# Designing a minibinder for a cytochrome b5 heme-binding domain

The target was a cytochrome b5 heme-binding domain-containing protein from Actinomycetes, and the sequence used may represent just one of its domains.

Target sequence: MGYTMDQVKANNTSASCWTVIDNNVYNLTNWISSHPGGAGAIRSLCGVDGTSSFKAQHANQSNPASRLSSYLLGPLSR

The site took in a glycine-rich loop leading into a short helix, an adjoining stretch of mixed polar and nonpolar surface, and a cluster of hydrophobic side chains. Facing it was a 90-residue minibinder, which presented its second and third helices and its C-terminal tail.

Starting binder: YPPEYFETKEEAEAAVERRRPRLKRAFVERLGPEYEKSFEVFREALIQIAYDRSGEESIERIAERYLENLAEDKRAAAAYKAAGLPFEPF

Predicted structure:
């Protein structure tokens, strides 16, 4: 069905990093490992809803989350 | 700094607002005056982190760690630029 915010919060480190963007849950652990520079901002968003931060950083893009599609786990279940 | 609990996001926003002068000063000191216009982006993210991590950490500790991570990205961007390489931040 979906992932809970409790599950997202349990994955709150660089070694196991989940975040929420627009009610979709992403496992960004492998994104972090493949971007040794540029992963600073996301490390602060592990285990939290990163929607506001991500959208603000990508305000000029029409579908910025599309580049994260391979990290998608599924929808957030509130 | 003791952990702070917020029942609502509005409470977290109010708590961050009470700290605005100190937070803005720390932000500009750590990232540089050229980043001052980006403080509102930092503030919005800080509110969400403080709310989602309610009761776990103080706003001051969350902000300090976030600023360290942003400063790391700034240093990485500069190093990539100096090398003539593209830089892909989150």
């Amino acid at each position: 069905m979906g992932y809970t915010m409790d599950q997202v919060k349990a994955n709150n480190t660089s070694a196991s990093c989940w975040t929420v963007i627009d009610n979709n849950v992403y496992n960004l652990t492998n994104w972090i490992s493949s971007h040794p520079g540029g992963a600073g901002a996301i490390r602060s968003l592990c285990g939290v809803d990163g929607t506001s931060s991500f959208k603000a950083q990508h305000a000029n893009q029409s579908n910025p989350a599309s580049r994260l599609s391979s990290y998608l786990l599924g929808p957030l279940s509130r | 700094y003791p952990p702070e609990y917020f029942e609502t996001k509005e409470e977290a926003e109010a708590a961050v607002e009470r700290r605005r002068p100190r937070l803005k000063r720390a932000f500009v000191e750590r990232l540089g005056p050229e980043y001052e216009k980006s403080f509102e982006v930092f503030r919005e993210a800080l509110i969400q982190i403080a709310y989602d991590r309610s009761g776990e950490e103080s706003i001051e500790r969350i902000a300090e760690r976030y600023l360290e991570n942003l400063a790391e990205d700034k240093r990485a961007a500069a190093a990539y630029k100096a090398a003539g390489l593209p830089f892909e931040p989150f």

All structures and binding outcomes here are computed predictions, with no affinity measurements behind them. Each mutant was made from the best design so far, called the template, and compared with it. Target residues are identified as such, and all others belong to the binder.

## The tail and the helical face

P89L replaced a tail proline that only grazed the target's Trp31, Gly38 and Arg67. My read of the prediction was a large loss in affinity. No reliable bound arrangement emerged. Proline restricts the backbone, so it may have steadied this version of the tail.

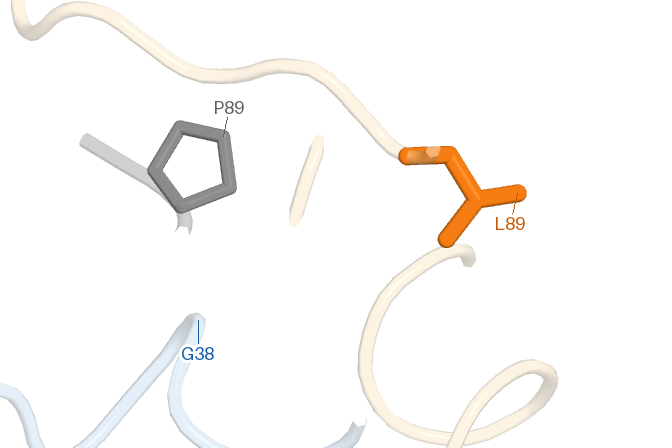
P89L laid onto the template's pose near target Gly38, with the old side chain gray, the new one orange and target residues blue. Throughout, dashed lines are the polar contacts of just the one model drawn; the text counts only contacts that most of the models share.

I49Q and N69E came together. Ile49 had rested against the target's Ser44 and Leu45, while Asn69 hydrogen-bonded to target Ser44 and the target's Gly40 backbone. What the pair did to predicted binding was weaken it sharply, leaving the docking uncertain. Either losing a nonpolar contact or replacing a hydrogen-bond donor with a carboxylate could have been responsible.

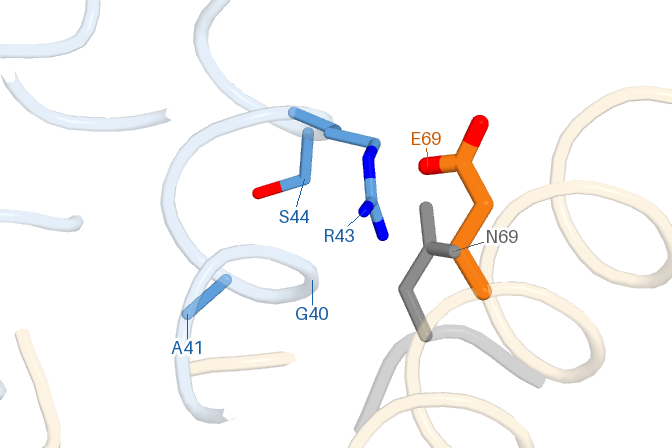
N69E beside target Gly40, Ala41, Arg43 and Ser44.

The next mutant combined A12V, S38Q and F90M. Ala12 and Ser38 had no steady target contacts, whereas Phe90 lay among the target's Leu28, Trp31, Ile42, Phe54 and Leu68, its backbone bonding to target His58 and Arg67. This mutant was expected to bind more strongly, and it became the template.

Met90 kept the contacts with target Trp31, Ile42, Leu68 and His58, and the other two positions stayed off the interface. Arg53 gained a hydrogen bond to the target's Ser44 backbone and Asn69 one to target Arg43, while Glu88 lost its bond to target His35. Flexible methionine may have settled more easily into the hydrophobic cluster, though its effect was not isolated.

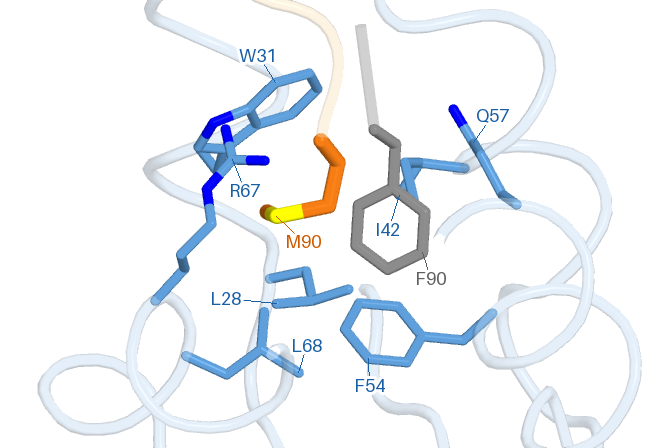
F90M among target Leu28, Trp31, Ile42, Phe54 and Leu68.

D73T altered a helix 3 aspartate that lay against the target's Gly38 and Gly40 and hydrogen-bonded to the target backbone from Ala39 to Ala41. The calculations pointed to a steep drop in affinity, with no convincing complex. Backbone NH groups at the start of a helix welcome a carboxylate, and short, neutral threonine probably could not stand in for it.

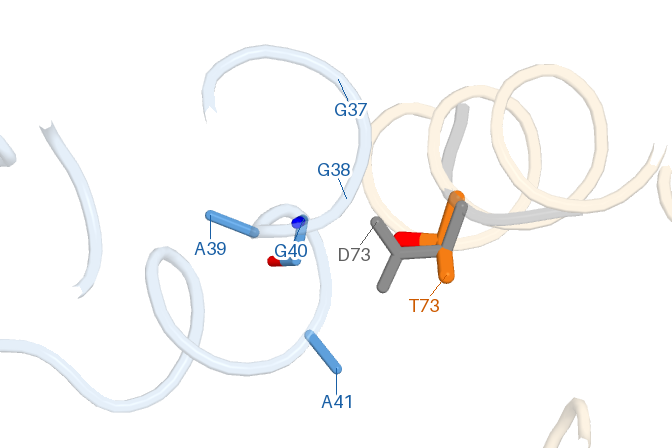
D73T laid onto the template's pose beside target Gly37 through Ala41.

## Helix 2 and its surroundings

E44Q removed the charge from a glutamate that merely brushed target Ser52. The modelled effect was to weaken binding greatly, and the binder found no dependable placement. So faint a contact does not explain the result.

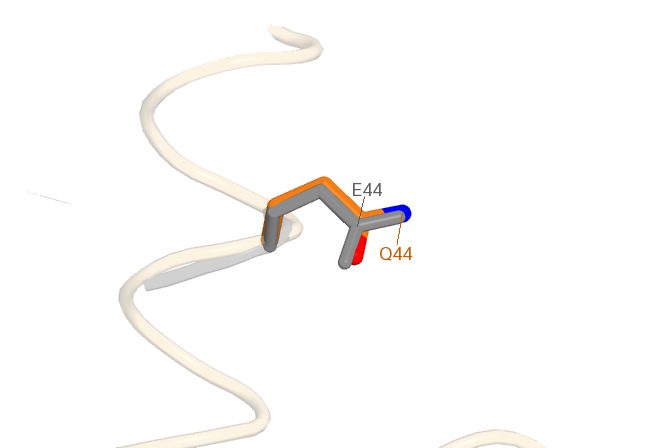
E44Q laid onto the template's pose, with no target residue close enough to draw.

E44L, R65M and F87Y were tried as a group. Glu44 and Arg65 had only skimmed the target's Ser52 and Ser44, respectively, and Phe87 sat on target Gly38. The mutant was predicted to bind far more weakly than the template and lacked a credible pose. Removing the Glu44 carboxylate may have sufficed, as it had before, but the other mutations could have contributed.

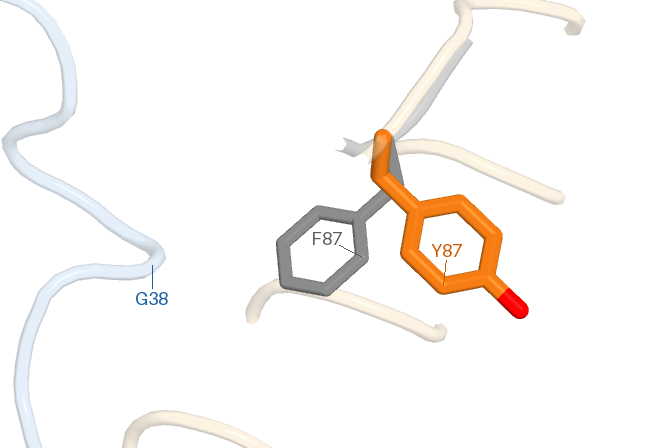
F87Y laid onto the template's pose next to target Gly38.

Y35S and V41L changed a loop tyrosine with no steady target contact and a valine resting on target Ala56. Here I read the prediction as a gain in affinity, and both were carried into the new template. Ser35 remained off the interface and Leu41 still met target Ala56. Ala45 now pressed against the target's Ser52 and Ser53, and Tyr66 hydrogen-bonded to target Ser53. The longer leucine may have seated helix 2 better, although Y35S could have acted through the binder's fold.

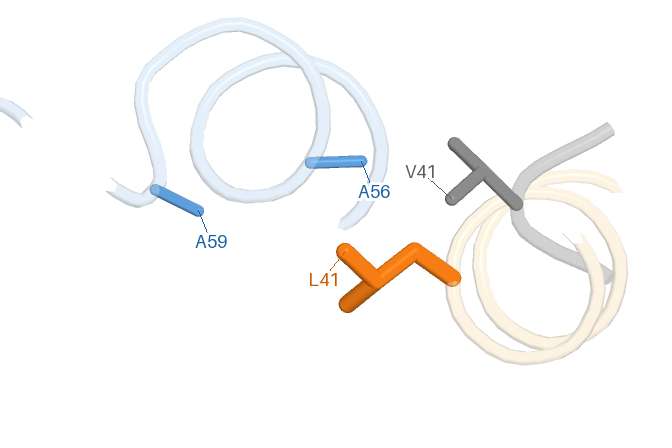
V41L near target Ala56 and Ala59.

Q48R put a positive charge where glutamine had leaned on target Asp49. It weakened predicted binding drastically, and no trustworthy complex formed. An arginine beside an aspartate looks inviting, but the longer side chain may have lacked the room or the angle for a salt bridge.

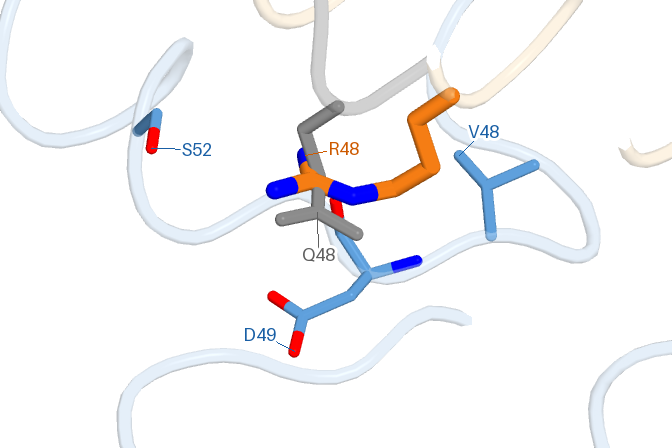
Q48R beside target Val48, Asp49 and Ser52.

L41I and D52E were both conservative mutations. Leu41 had touched target Ala56, while Asp52 lay on target Val48 and bonded to the target's Asp49 backbone. The mutant was expected to bind much less well than the template.

Both new residues kept those contacts, and Glu52 also pressed on target Asp49. Ile49 reached target Ser44, and Asp73 and Met90 bonded to the target's Gly38 backbone. However, Ala45 left the target's Ser52 and Ser53, and Gln48 left target Asp49. Altered branching or extra length may have nudged helix 2 out of place.

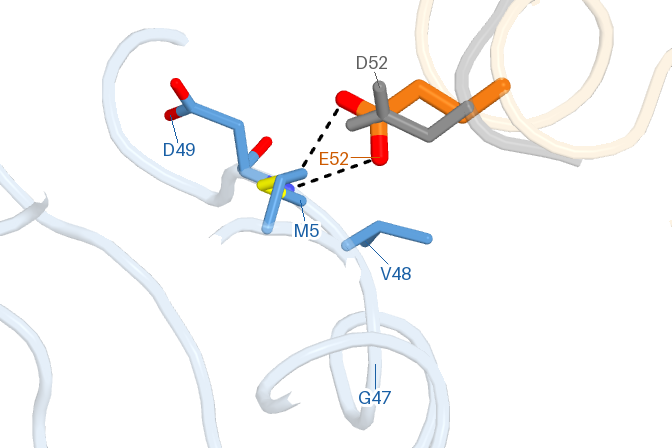
D52E near target Met5, Gly47, Val48 and Asp49.

## Helix 3 and its neighbors

E44W and L70K replaced the glutamate grazing target Ser52 and a leucine packed against target Ala41. The forecast was a heavy loss in affinity, with no settled binding mode. Lysine may have brought charge into a nonpolar contact, but the mutation at Glu44 was an equally plausible cause.

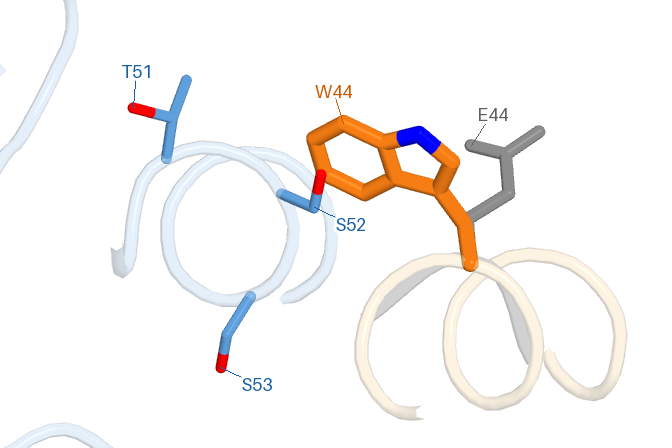
E44W laid onto the template's pose near target Thr51, Ser52 and Ser53.

Y66H and D73Y both fell on helix 3. Tyr66 had covered target Ser44 and bonded to target Ser53, and Asp73 had engaged the target backbone at Gly40 and Ala41. Together they cut modelled binding severely, and the pose became unreliable. Like threonine earlier, tyrosine lacked the carboxylate that seemed to suit position 73, though the shorter histidine may also have hurt.

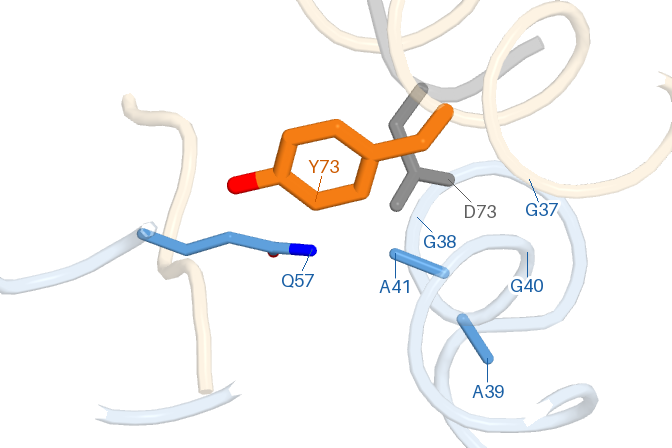
D73Y beside target Gly37 through Ala41 and Gln57.

## The tail beside the glycine-rich loop

P89L was then made on the current template, where Pro89 lightly touched the target's Trp31, His58 and Arg67. This mutant was predicted to bind more strongly and became the template. Leu89 packed onto target Gly38, whose lack of a side chain lets a nonpolar group approach closely.

The same mutation had been strongly disfavored in the starting design. Having methionine next door at position 90 might have made the difference, but other mutations had accumulated too. A mutation's value can depend on the sequence around it.

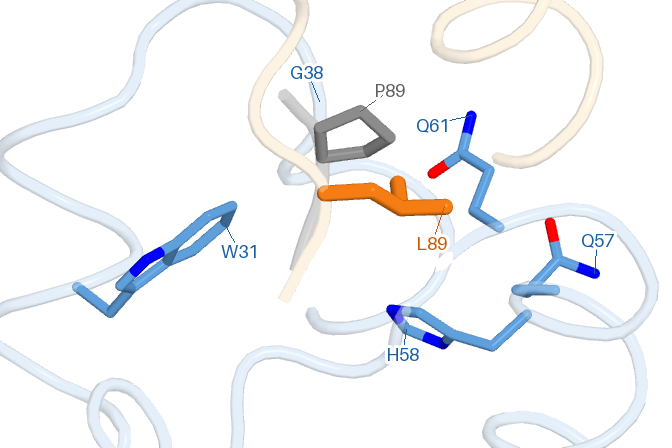
P89L near target Trp31, Gly38, Gln57, His58 and Gln61.

L89D exchanged that leucine on target Gly38 for an aspartate. My reading of the model was a large loss in affinity. Asp89 formed a salt bridge and a backbone hydrogen bond with target Arg67, but the packing on target Gly38 was gone. The ion pair probably did not repay the lost packing and the cost of stripping water from the charges.

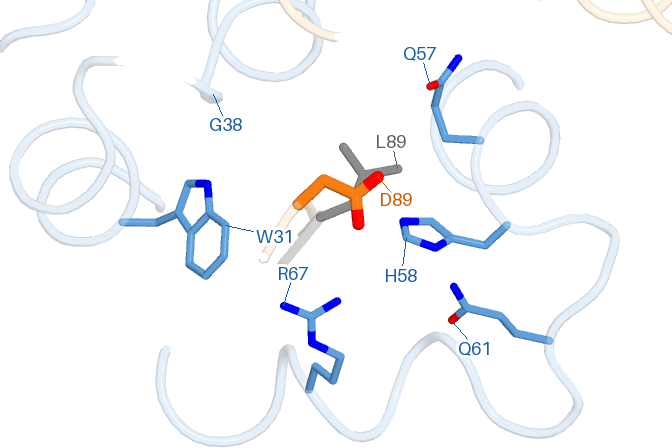
L89D near target Trp31, Gly38, His58 and Arg67.

## Polar and nonpolar contacts along the short target helix

E72Y replaced the glutamate that formed a salt bridge with target Arg43. Its computed effect was to weaken binding greatly, with no well-defined complex. The rigid, bulky ring may have fitted poorly here, and this mutant alone could not show whether the missing charge mattered.

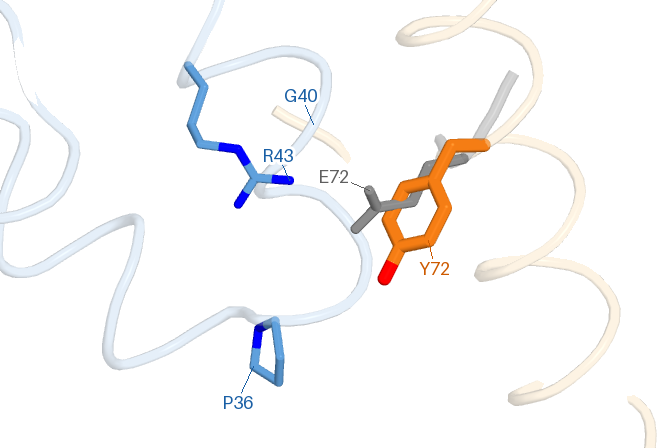
E72Y beside target Pro36, Gly40 and Arg43.

R53Q shortened an arginine that lay on target Val48 and hydrogen-bonded to the target backbone at Ser44 and Cys46. The mutant was expected to bind far more weakly than the template.

Gln53 still touched target Val48 but made neither bond. Although Met90 gained target Phe54, Ile49 lost target Leu45, Glu88 lost a bond it had regained with target His35, and Leu89 lost target Gly38. Arginine's reach to the backbone carbonyls at the end of the target helix probably helped hold the whole binder in register.

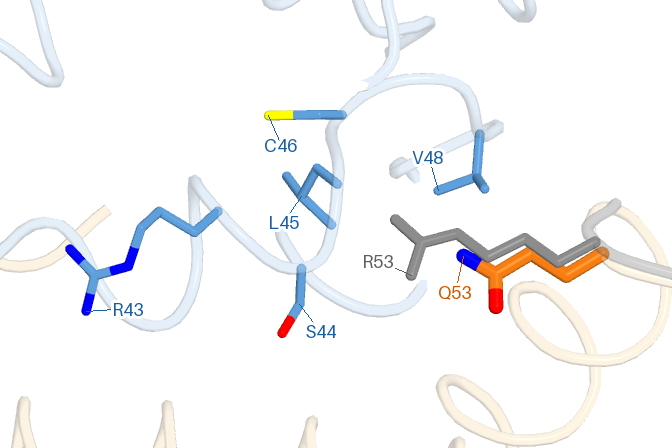
R53Q near target Ser44, Leu45, Cys46 and Val48.

R65A and Y66Q trimmed adjacent residues. Arg65 had scarcely met target Ser44, whereas Tyr66 rested on it and bonded to target Ser53. The prediction suggested a major loss in affinity and offered no firm placement. Losing the tyrosine's ring and hydroxyl seemed the likelier cause, but neither mutation was tested alone.

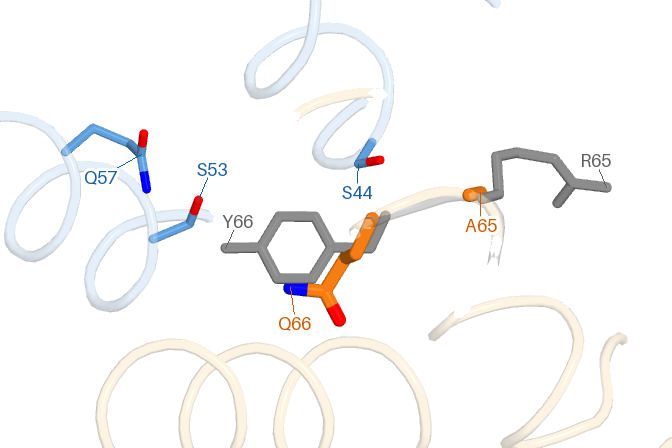
Y66Q and R65A laid onto the template's pose near target Ser44, Ser53 and Gln57.

E72M again changed the salt-bridge partner of target Arg43. What it did to predicted binding was leave it about the same, and the template was kept. Met72 made no steady target contact. The salt bridge therefore appeared dispensable, which suggested that tyrosine's size or shape had been the earlier problem.

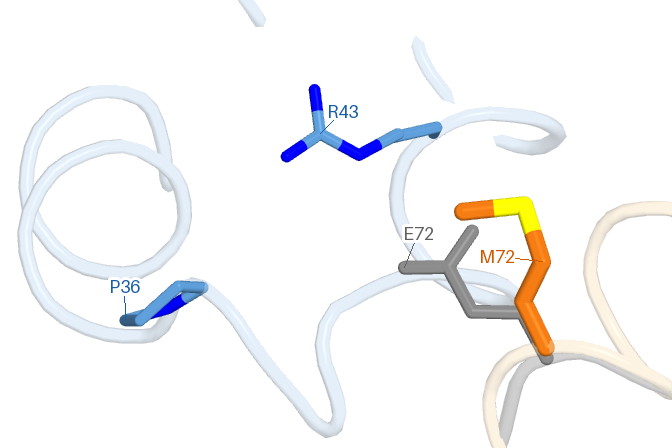
E72M near target Pro36 and Arg43.

I49K, Y66D and F87L changed residues that had packed on the target's Leu45, Ser44 and Gly38, respectively, with Tyr66 also bonding to target Ser53. This mutant was predicted to bind much more weakly than the template.

The binder shifted. Lys49 touched target Ser44 and Val48 and bonded to the target's Ser44 backbone, but Asp66 hardly reached that serine and Leu87 had no steady contact. Ala45 left the target's Ser52 and Ser53, and Arg53 lost its bond to target Ser44. The combined loss of packing probably outweighed the new bond.

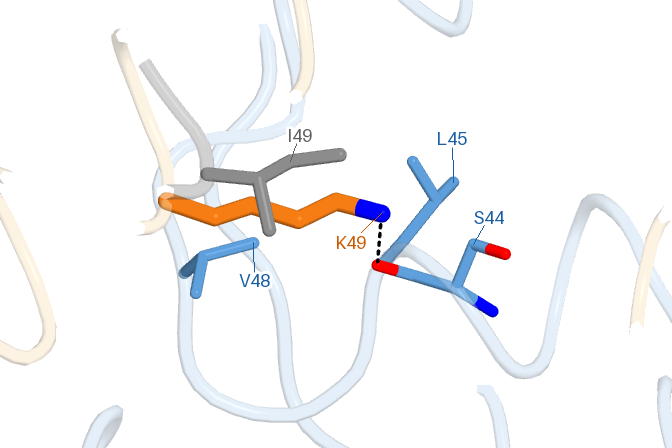
I49K beside target Ser44, Leu45 and Val48.

## What this target wants from a binder

The best design overall carried A12V, Y35S, S38Q, V41L, P89L and F90M. It was predicted to bind far better than the starting design, with a confidently modelled interface.

Final binder: YPPEYFETKEEVEAAVERRRPRLKRAFVERLGPESEKQFELFREALIQIAYDRSGEESIERIAERYLENLAEDKRAAAAYKAAGLPFELM

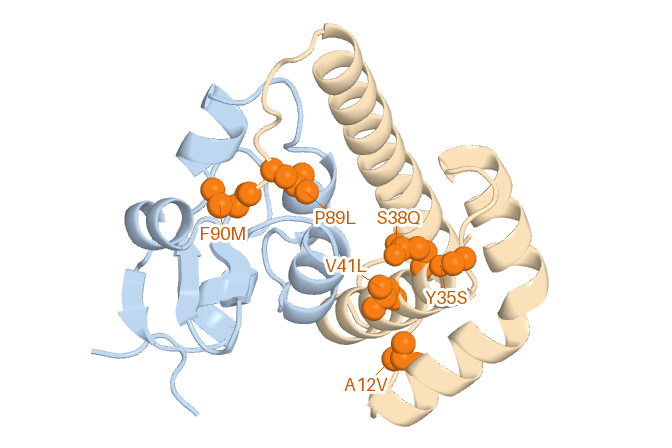
The final complex, with the target pale blue, the binder pale orange and side chains that differ from the start as orange spheres.

The predictions favored polar side chains that grip the target's backbone at both ends of its short helix: aspartate at position 73 for target Ala39 to Ala41, and arginine at position 53 for target Ser44 and Cys46. In the tail they favored a flexible hydrophobic residue, Met90, among the target's Leu28, Trp31, Ile42, Leu68 and Tyr71. Leucine at position 89 suited target Gly38, though only in the later sequence.

The favored design also packed Leu41, Ala45, Ile49, Leu70 and Phe87 against the target, with Asp52, Tyr66 and Asn69 adding hydrogen bonds. These assignments were less certain, because those residues were changed only in combination or not at all.

The predictions argued for keeping Gln48 and, for reasons the contacts did not reveal, Glu44. They argued against a bulky aromatic at position 72, where methionine was tolerated, and against adding charge at positions 48 or 89 simply because an opposite charge lay nearby.